Substitutions in a minibinder against an ArnR1-like winged helix-turn-helix protein

The starting design is a 91-residue helical minibinder set against an ArnR1-like winged helix-turn-helix domain-containing protein. All structures here are computed, and every effect on binding is a prediction drawn from them, not a measurement.

Target sequence: MKVLHEPQLDTILMIEKAIIDAEDYPTRMRLWRSLPRKVQYQTYKRVLDYLEASNKIVYDEDGAIVYTGVSNDKLRALVESAIKIT

Starting binder: MTFQEKLKKAYKATELIIEELKKDPEMKEELEAAEVFLEVSESMIKSGEEASTKKDQIKAIKKAVKKAAKGKKVSISAVVNLGGAILLKLQ

In silico complex, binder last:
């Protein structure tokens, strides 16, 4: 039985932006409650799973969401280039 | 790759990133974050820091960044985000 639908792109981007903008390393539940638009928890969790699998987020020992992507395009290109050389 | 090996590669990658960031006056905040992460990676290399999982590696980075950024006007989250991105891509 198919239970979940794939999240829409604008929902993924909104959640990722909320993580990037968070300054206090919120937990999954705290971030979910603070989203600017309501999202079903199951959809939210699926987005977080996608971000984690793509190494854009990591959970720390307290369960806080830590952003590990690079949102600045120029900086991201520098990081990728530097890693290739080393 | 061991965490120590990752830290050594991250240090070298960060040096290269800093070299390029110095060329762009619009990226001063990014440069400051990279310079703090360079200091953090050097300190963790010298101390022989070990961490095997992604979770443990990020924990170690957060702790070291908080210590290195004390009294500085750099964003702790900017340093952790950059350092984490570099380290996780070295897997």
């Amino acid at each position: 039985m198919k239970v979940l639908h794939e999240p829409q792109l604008d929902t993924i981007l909104m959640i990722e932006k909320a993580i990037i903008d968070a300054e206090d390393y919120p937990t999954r539940m705290r971030l979910w409650r603070s989203l600017p638009r309501k999202v079903q928890y199951q959809t939210y969790k699926r987005v977080l799973d996608y971000l984690e699998a793509s190494n854009k987020i990591v959970y720390d020992e307290d369960g806080a969401i830590v952003y590990t992507g690079v949102s600045n395009d120029k900086l991201r290109a520098l990081v990728e280039s530097a890693i290739k050389i080393t | 790759m061991t965490f120590q090996e990752k830290l050594k590669k991250a240090y070298k990658a960060t040096e290269l990133i800093i070299e390029e960031l110095k060329k762009d006056p619009e990226m001063k905040e990014e440069l400051e974050a990279a310079e703090v992460f360079l200091e953090v990676s050097e300190s963790m290399i010298k101390s022989g820091e070990e961490a095997s999982t992604k979770k443990d590696q990020i924990k170690a980075i957060k702790k070291a960044v908080k210590k290195a950024a004390k009294g500085k006007k750099v964003s702790i989250s900017a340093v952790v985000n950059l350092g984490g991105a570099i380290l996780l891509k070295l897997q």

Binder helix 1 and part of helix 4 cover a hydrophobic, helical stretch of the target running from Leu75 to Ile85. Helix 3 lies against the target's Val58 and Val66 and offers lysines to its Asp60 and Glu61, while helix 4 also crosses the target's Tyr67 and Thr68. Below, residues belong to the binder unless assigned to the target. Each variant is built on the incumbent, the best design so far, and its substitutions carry forward only if it takes that place.

I86F enlarges a helix 4 isoleucine that rests on the target's Val79. Taken alone, the variant is predicted to bind about as tightly as the starting design, which stays the incumbent. The ring reaches the target's Ile83 as well, but Leu21 and Leu82 lose their hold on the target's Leu75, so gains and losses may cancel.

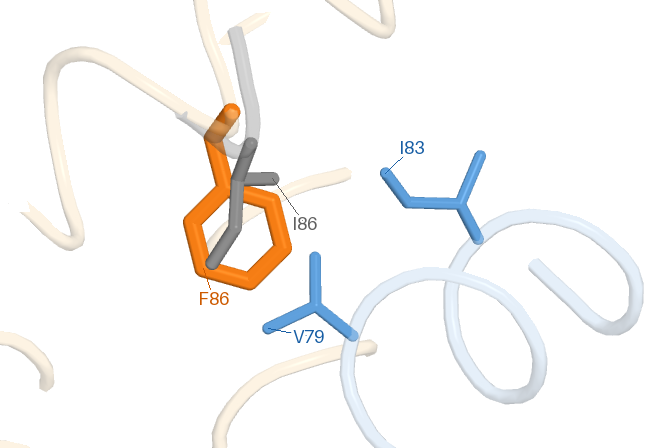
I86F, with the old side chain in gray, the new one in orange, and the target's Val79 and Ile83 in blue. Each close-up shows one of several predicted models, with close polar atoms joined by dashes; the text follows the consensus of the predictions, so the two can differ.

K55A trims a helix 3 lysine lying against the target's Tyr59 and Asp60. The call here is that predicted binding is flat. Alanine keeps the contact with that aspartate and gives up the tyrosine, which suggests that the long side chain contributes little.

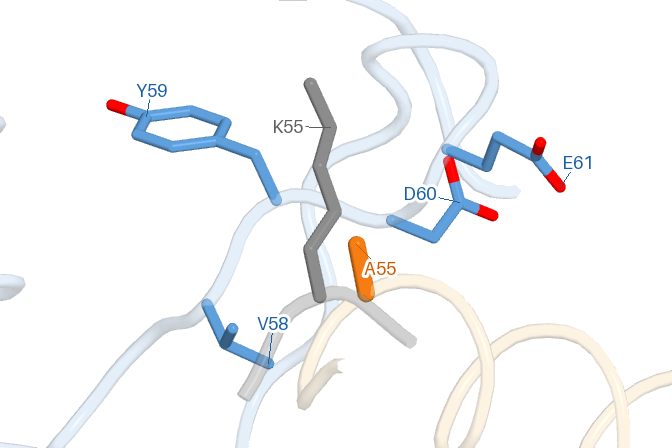
K55A beside the target's Val58, Tyr59, Asp60 and Glu61.

K89R changes a helix 4 lysine that leans on the target's Val79 and Ile83. Given this substitution, the binder is expected to bind better, and the variant becomes the incumbent. Arg89 stays against the target's Ile83 and hydrogen bonds to the backbone of its Thr68. The charge is unchanged, so the benefit probably comes from the guanidinium group's reach and hydrogen-bonding geometry.

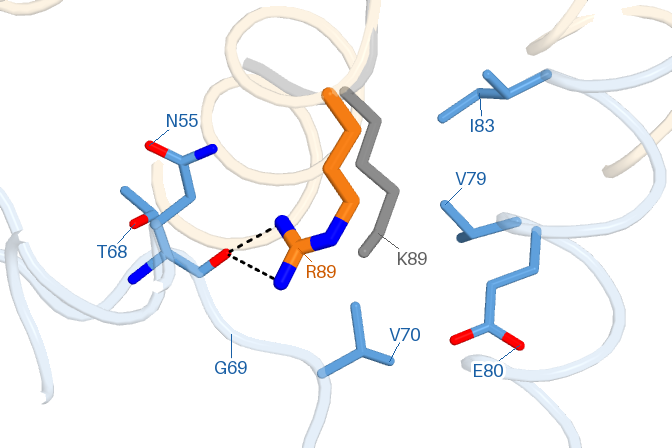
K89R among target residues including Thr68, Val79 and Ile83.

K62H replaces the helix 3 lysine that forms a salt bridge with the target's Asp60. With histidine in place, modelled binding is weaker than the incumbent's. Shorter and mostly uncharged, His62 finds no lasting partner, and the salt bridge from Lys59 to the target's Glu61 also goes. This acidic patch seems to need a positive charge that can reach it.

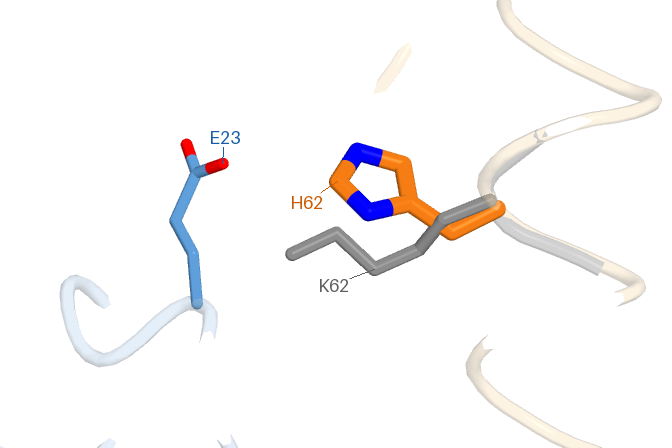
K62H near the target's Glu23, with the old binder laid onto the new pose.

E30Q and L90F come together. Glu30 in helix 2 now only grazes the target's Asn72 and Leu75, and Leu90, just past helix 4, sits on its Ile83. As a pair, they are predicted to match the incumbent. Gln30 settles against the target's Leu75 and Phe90 keeps the leucine's partner, while Arg89 loses its backbone hydrogen bond, perhaps offsetting any better packing.

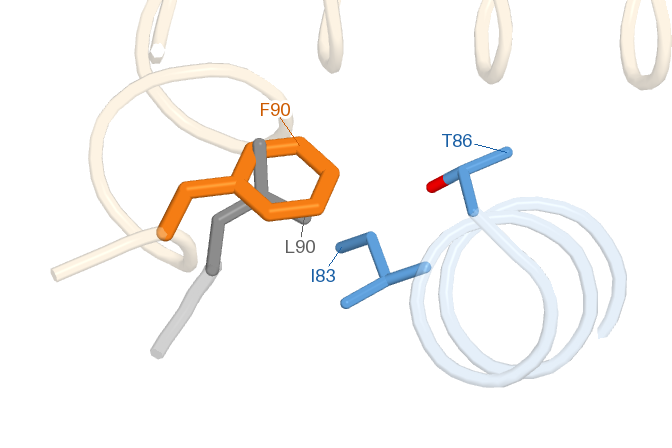
L90F beside the target's Ile83 and Thr86.

A13Y and R89Y put tyrosines in place of a helix 1 alanine facing the target's Ala82 and the arginine that contacts its Thr68 and Ile83. Here the computed call is that binding is sharply down. Both rings find the target's Ile83, but the bond to its Thr68 is gone, as is that from Lys9 to its Thr86 backbone. Crowding at position 13 or loss of the arginine could each be responsible.

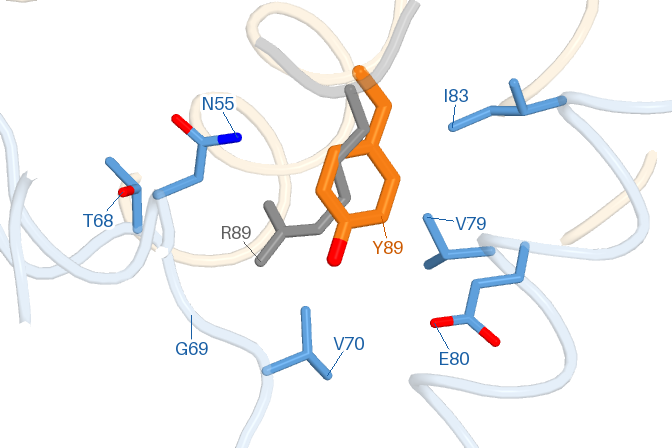
R89Y among target residues including Thr68, Val79, Glu80 and Ile83.

S77K lengthens a helix 4 serine that touches the target's Tyr25. If the binder is given this lysine, it is predicted to bind far better, and the variant takes over as incumbent. Lys77 keeps the tyrosine contact and hydrogen bonds to the backbone of the target's Ile19, Ile20, Ala22 and Asp24. A target helix ends here, and the ammonium group appears to cap its exposed carbonyl oxygens, a natural site for positive charge. Asn81 also gains hydrogen bonds to the target's backbone at Tyr67 and Gly69.

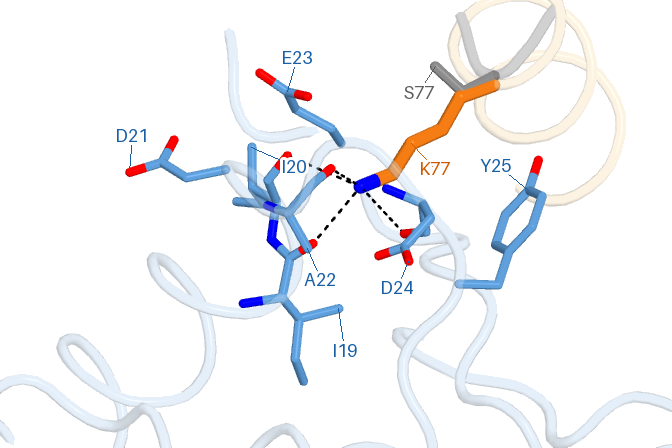
S77K with the target segment from Ile19 through Tyr25.

N81D turns that helix 4 asparagine, which both bonds to the backbone and lies against the target's Tyr67, into an acid. With aspartate in place, the target is expected to be held less well than by the incumbent. Asp81 trades its backbone bonds for a hydrogen bond to the target's Tyr25, and Lys77 loses its bond to the target's Ile20. The size hardly changes, so the missing amide donor or the new charge is the likely cause.

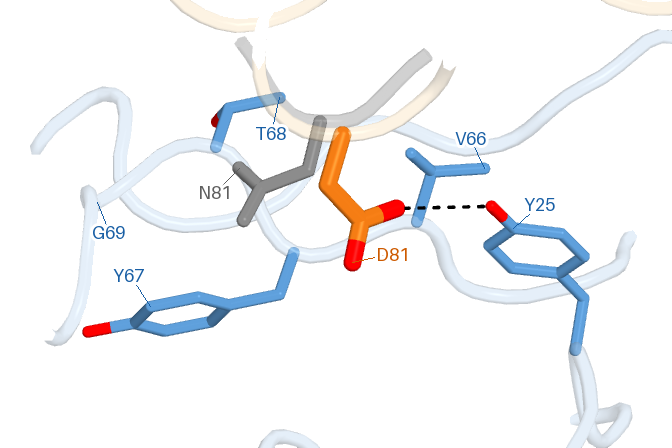
N81D with the target's Tyr25 and Val66 through Gly69.

E20Q neutralizes a helix 1 glutamate resting on the target's Leu78. On its own, it is predicted to leave binding as tight as the incumbent's. Glutamine makes the same contact, which presumably depends on the side chain's methylene groups more than on its charge.

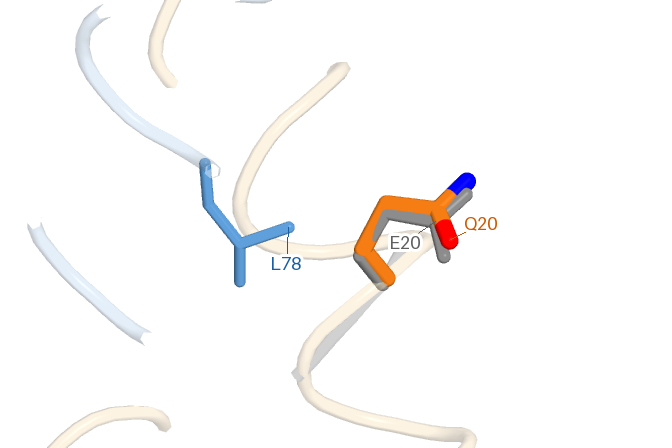
E20Q against the target's Leu78.

L21K puts a charge where a helix 1 leucine meets the target's Leu75 and Leu78. The prediction for this one is flat. Lys21 only brushes the target's Leu78, but Ile17 and Met27 close in on that residue and the Glu26 backbone bonds to the target's Lys74. The neighbours seem able to compensate.

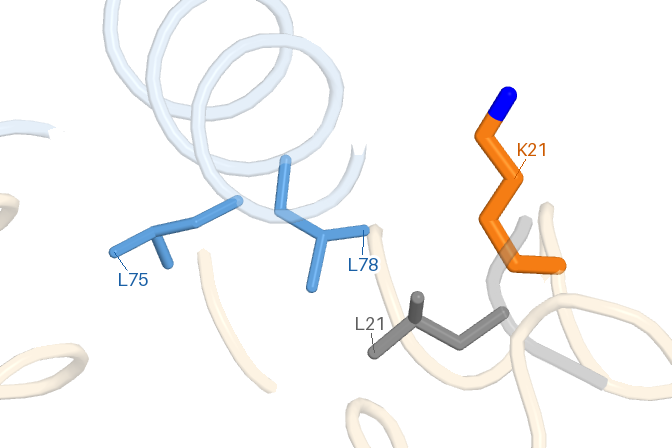
L21K beside the target's Leu75 and Leu78.

S41A and K55A combine a helix 2 serine that has no persistent target contact with the lysine lying on the target's Asp60. Given both alanines, the binder is expected to bind no differently. Ala41 stays out of contact and Ala55 still meets the aspartate. Lys54 and Leu88 let go of the target's Asn55, while Lys59 gains a salt bridge to the target's Asp62, possibly an even exchange.

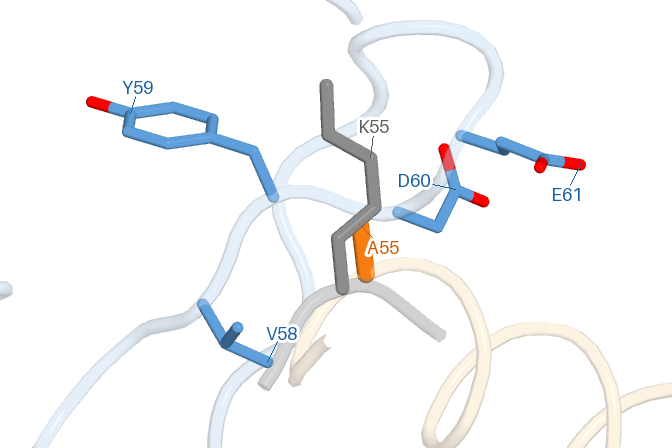
K55A with the target segment from Val58 through Glu61.

N81F and I86V both alter helix 4, at the asparagine bonded to the target's Tyr67 and Gly69 and an isoleucine now just skimming its Val79 and Ile83. With these in place, modelled binding is far weaker than the incumbent's. Phe81 lies against the tyrosine but cannot make the hydrogen bonds, Lys77 loses its bond to the target's Ile19, and Val86 remains marginal. In light of N81D, losing the amide is the likelier cause, though the pair does not isolate it.

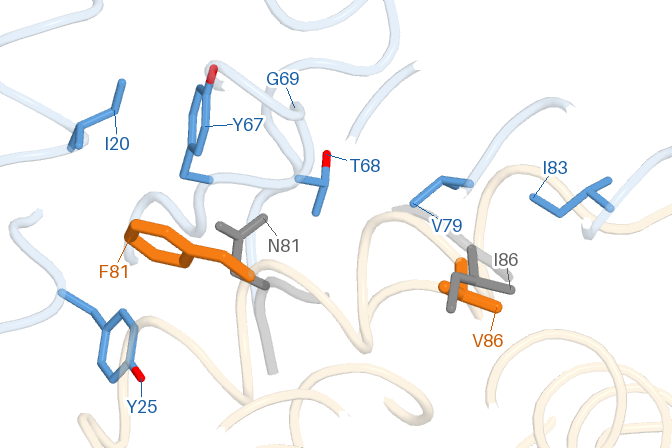
N81F and I86V with target residues including Tyr67, Gly69, Val79 and Ile83.

L82A shortens a helix 4 leucine that by now makes only glancing contact with the target's Leu75 and Val79. Taken alone, the variant is computed to bind about as tightly as the incumbent. Ala82 drops out of the interface and the other contacts hold, so the leucine was probably adding little.

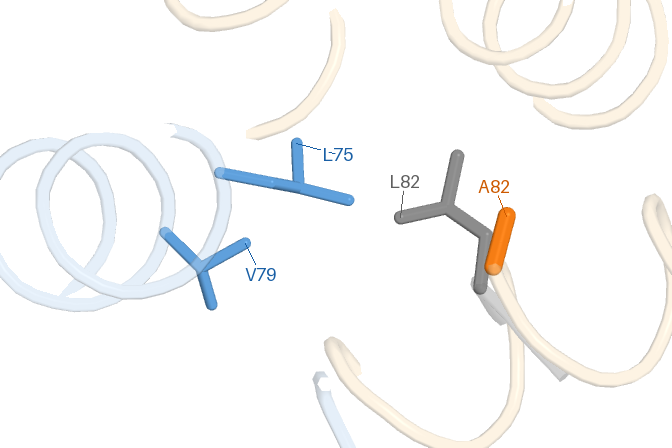
L82A near the target's Leu75 and Val79.

I17Y brings a ring to helix 1, where isoleucine sits on the target's Val79 and Ala82. The call is for no change in predicted binding. Tyr17 shifts to the target's Leu78, and Lys9 and Lys12 pick up its Ile85 as Leu16 releases it. This surface apparently accepts more than one packing arrangement.

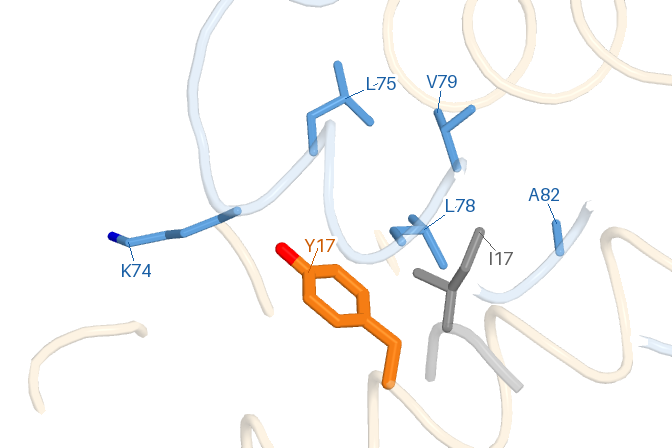
I17Y among target residues including Leu78, Val79 and Ala82.

V40A and I76E change a helix 2 valine without a regular target partner and a helix 4 isoleucine at the fringe of the target's Tyr25. If the binder is given both, it is predicted to bind better, and this variant becomes the incumbent. Ala40 remains out of contact, Glu76 remains peripheral, and the only addition is Lys55 against the target's Glu61. The contacts do not explain the gain, and neither substitution can be credited alone.

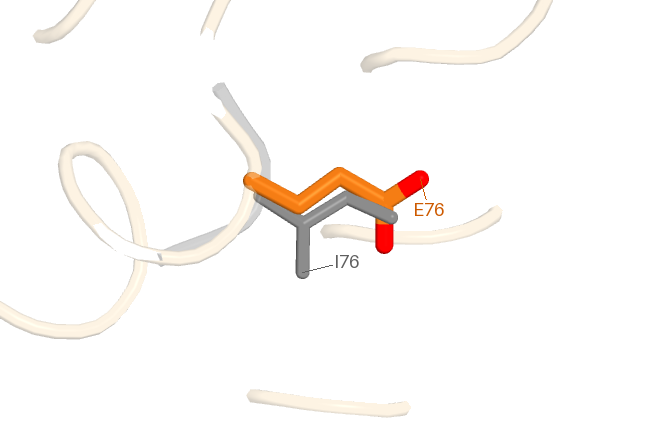
I76E, with no target residue close enough to be drawn.

K55N and G84Q replace the lysine lying along the target's Asp60 and Glu61 and a helix 4 glycine in light contact with its Thr68. With the pair in place, the target is predicted to be engaged far less well. Asn55 keeps only the glutamate contact, and Gln84 brushes the target's Val66 through Thr68. Asn81 loses its bond to the target's Tyr67, and Ile58 leaves its Val66. Since alanine was tolerated at position 55, bulk at 84 is the stronger suspect.

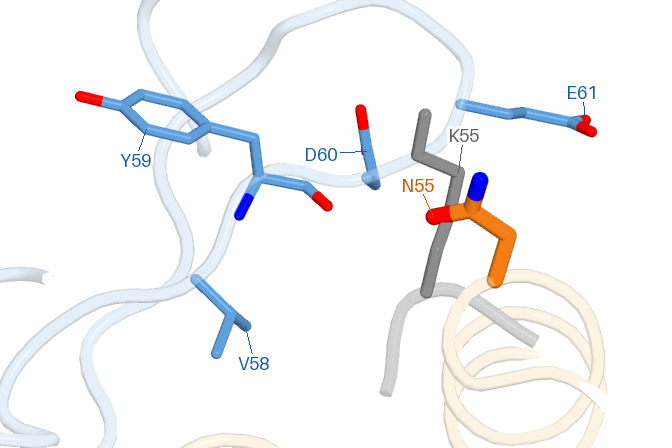
K55N beside the target's Val58, Tyr59, Asp60 and Glu61.

A85S adds a hydroxyl to a helix 4 alanine that grazes the target's Thr68, Gly69 and Val70. By itself, it is expected to leave the binder level with the incumbent. Serine keeps the same faint contacts and gains no hydrogen bond to the target, so either small residue seems to fit.

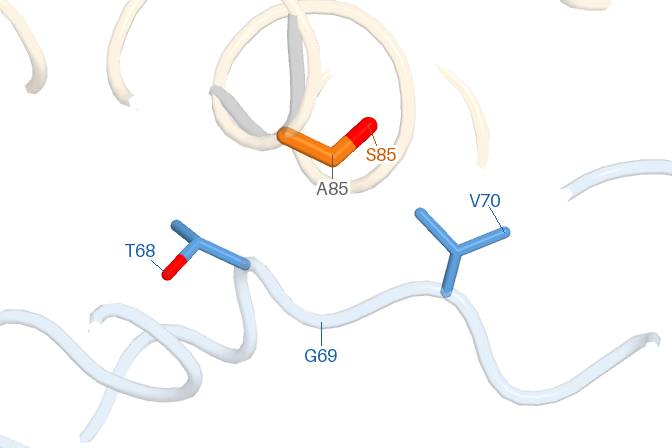
A85S next to the target's Thr68, Gly69 and Val70.

M27W enlarges a methionine, in the loop after helix 1, that lies on the target's Lys74 and Leu75. Here the modelled call is flat. Tryptophan keeps both contacts and adds the target's Asn72, but the salt bridge from Asp24 to the target's Lys74 is lost, which may cancel the benefit of the larger surface.

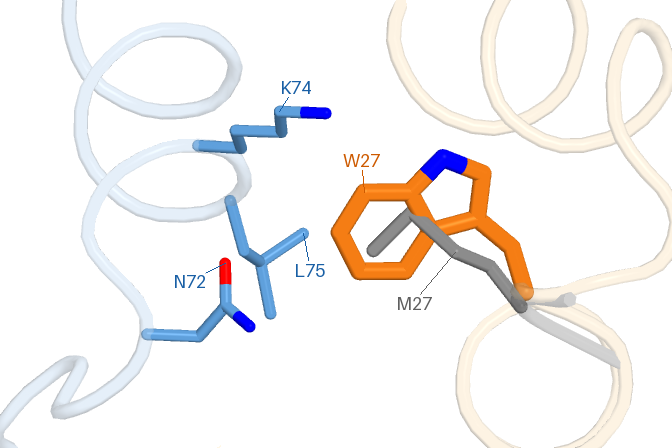
M27W with the target's Asn72, Lys74 and Leu75.

T2S and G84A pair a threonine near the N terminus, which has no stable target contact, with the glycine beside the target's Thr68. Given these substitutions, the binder is expected to bind worse. Neither position changes its own contacts, but Asn81 loses its bonds to the target's Tyr67 and Gly69, and Lys54 its bond to the target's Asn55. Even a methyl group at 84 may hold helix 4 off the target backbone. That fits the G84Q variant, although neither glycine substitution is tested alone.

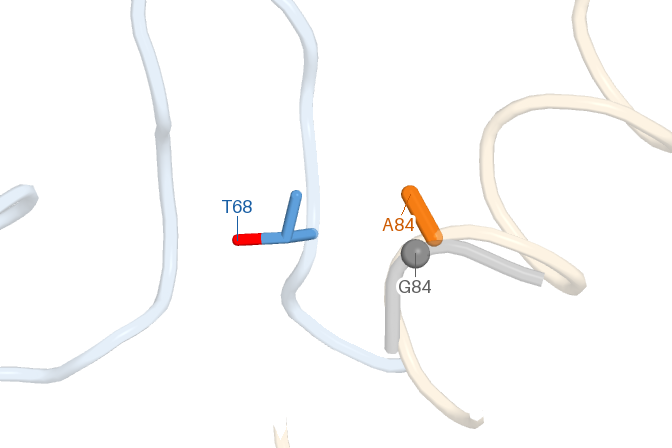
G84A beside the target's Thr68.

The best design overall carries V40A, I76E, S77K and K89R. It is predicted to bind far better than the starting design, and its interface is modelled with confidence.

Final binder: MTFQEKLKKAYKATELIIEELKKDPEMKEELEAAEVFLEASESMIKSGEEASTKKDQIKAIKKAVKKAAKGKKVSEKAVVNLGGAILLRLQ

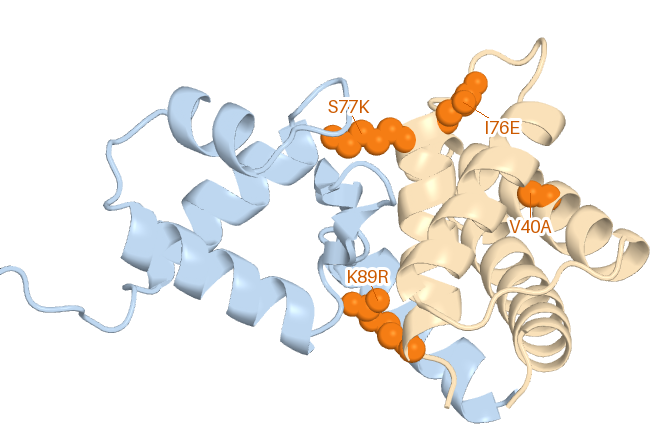
The whole final complex, with the target in pale blue, the binder in pale orange, and side chains that differ from the start as orange spheres.

The predictions favor a binder that hydrogen bonds to this target's exposed backbone from helix 4. That means lysine at 77 for the helix end around the target's Ile19 to Asp24, asparagine at 81 for its Tyr67 and Gly69, and arginine at 89, which in the final complex bonds to the target's backbone at Asn55 and Thr68. On helix 3 they favor a long, positive side chain at 62 opposite the target's Asp60. Ala40 and Glu76 are favored as a pair, for reasons that remain unclear.

The target's hydrophobic stretch from Leu75 to Ile85 is covered by largely aliphatic side chains and tolerates several changes, but larger aromatics around it bring no predicted gain. The things to avoid are histidine at 62, an acid at 81 and, on the evidence of paired substitutions, a ring at 81, tyrosines at 13 and 89 together, and anything larger than glycine at 84.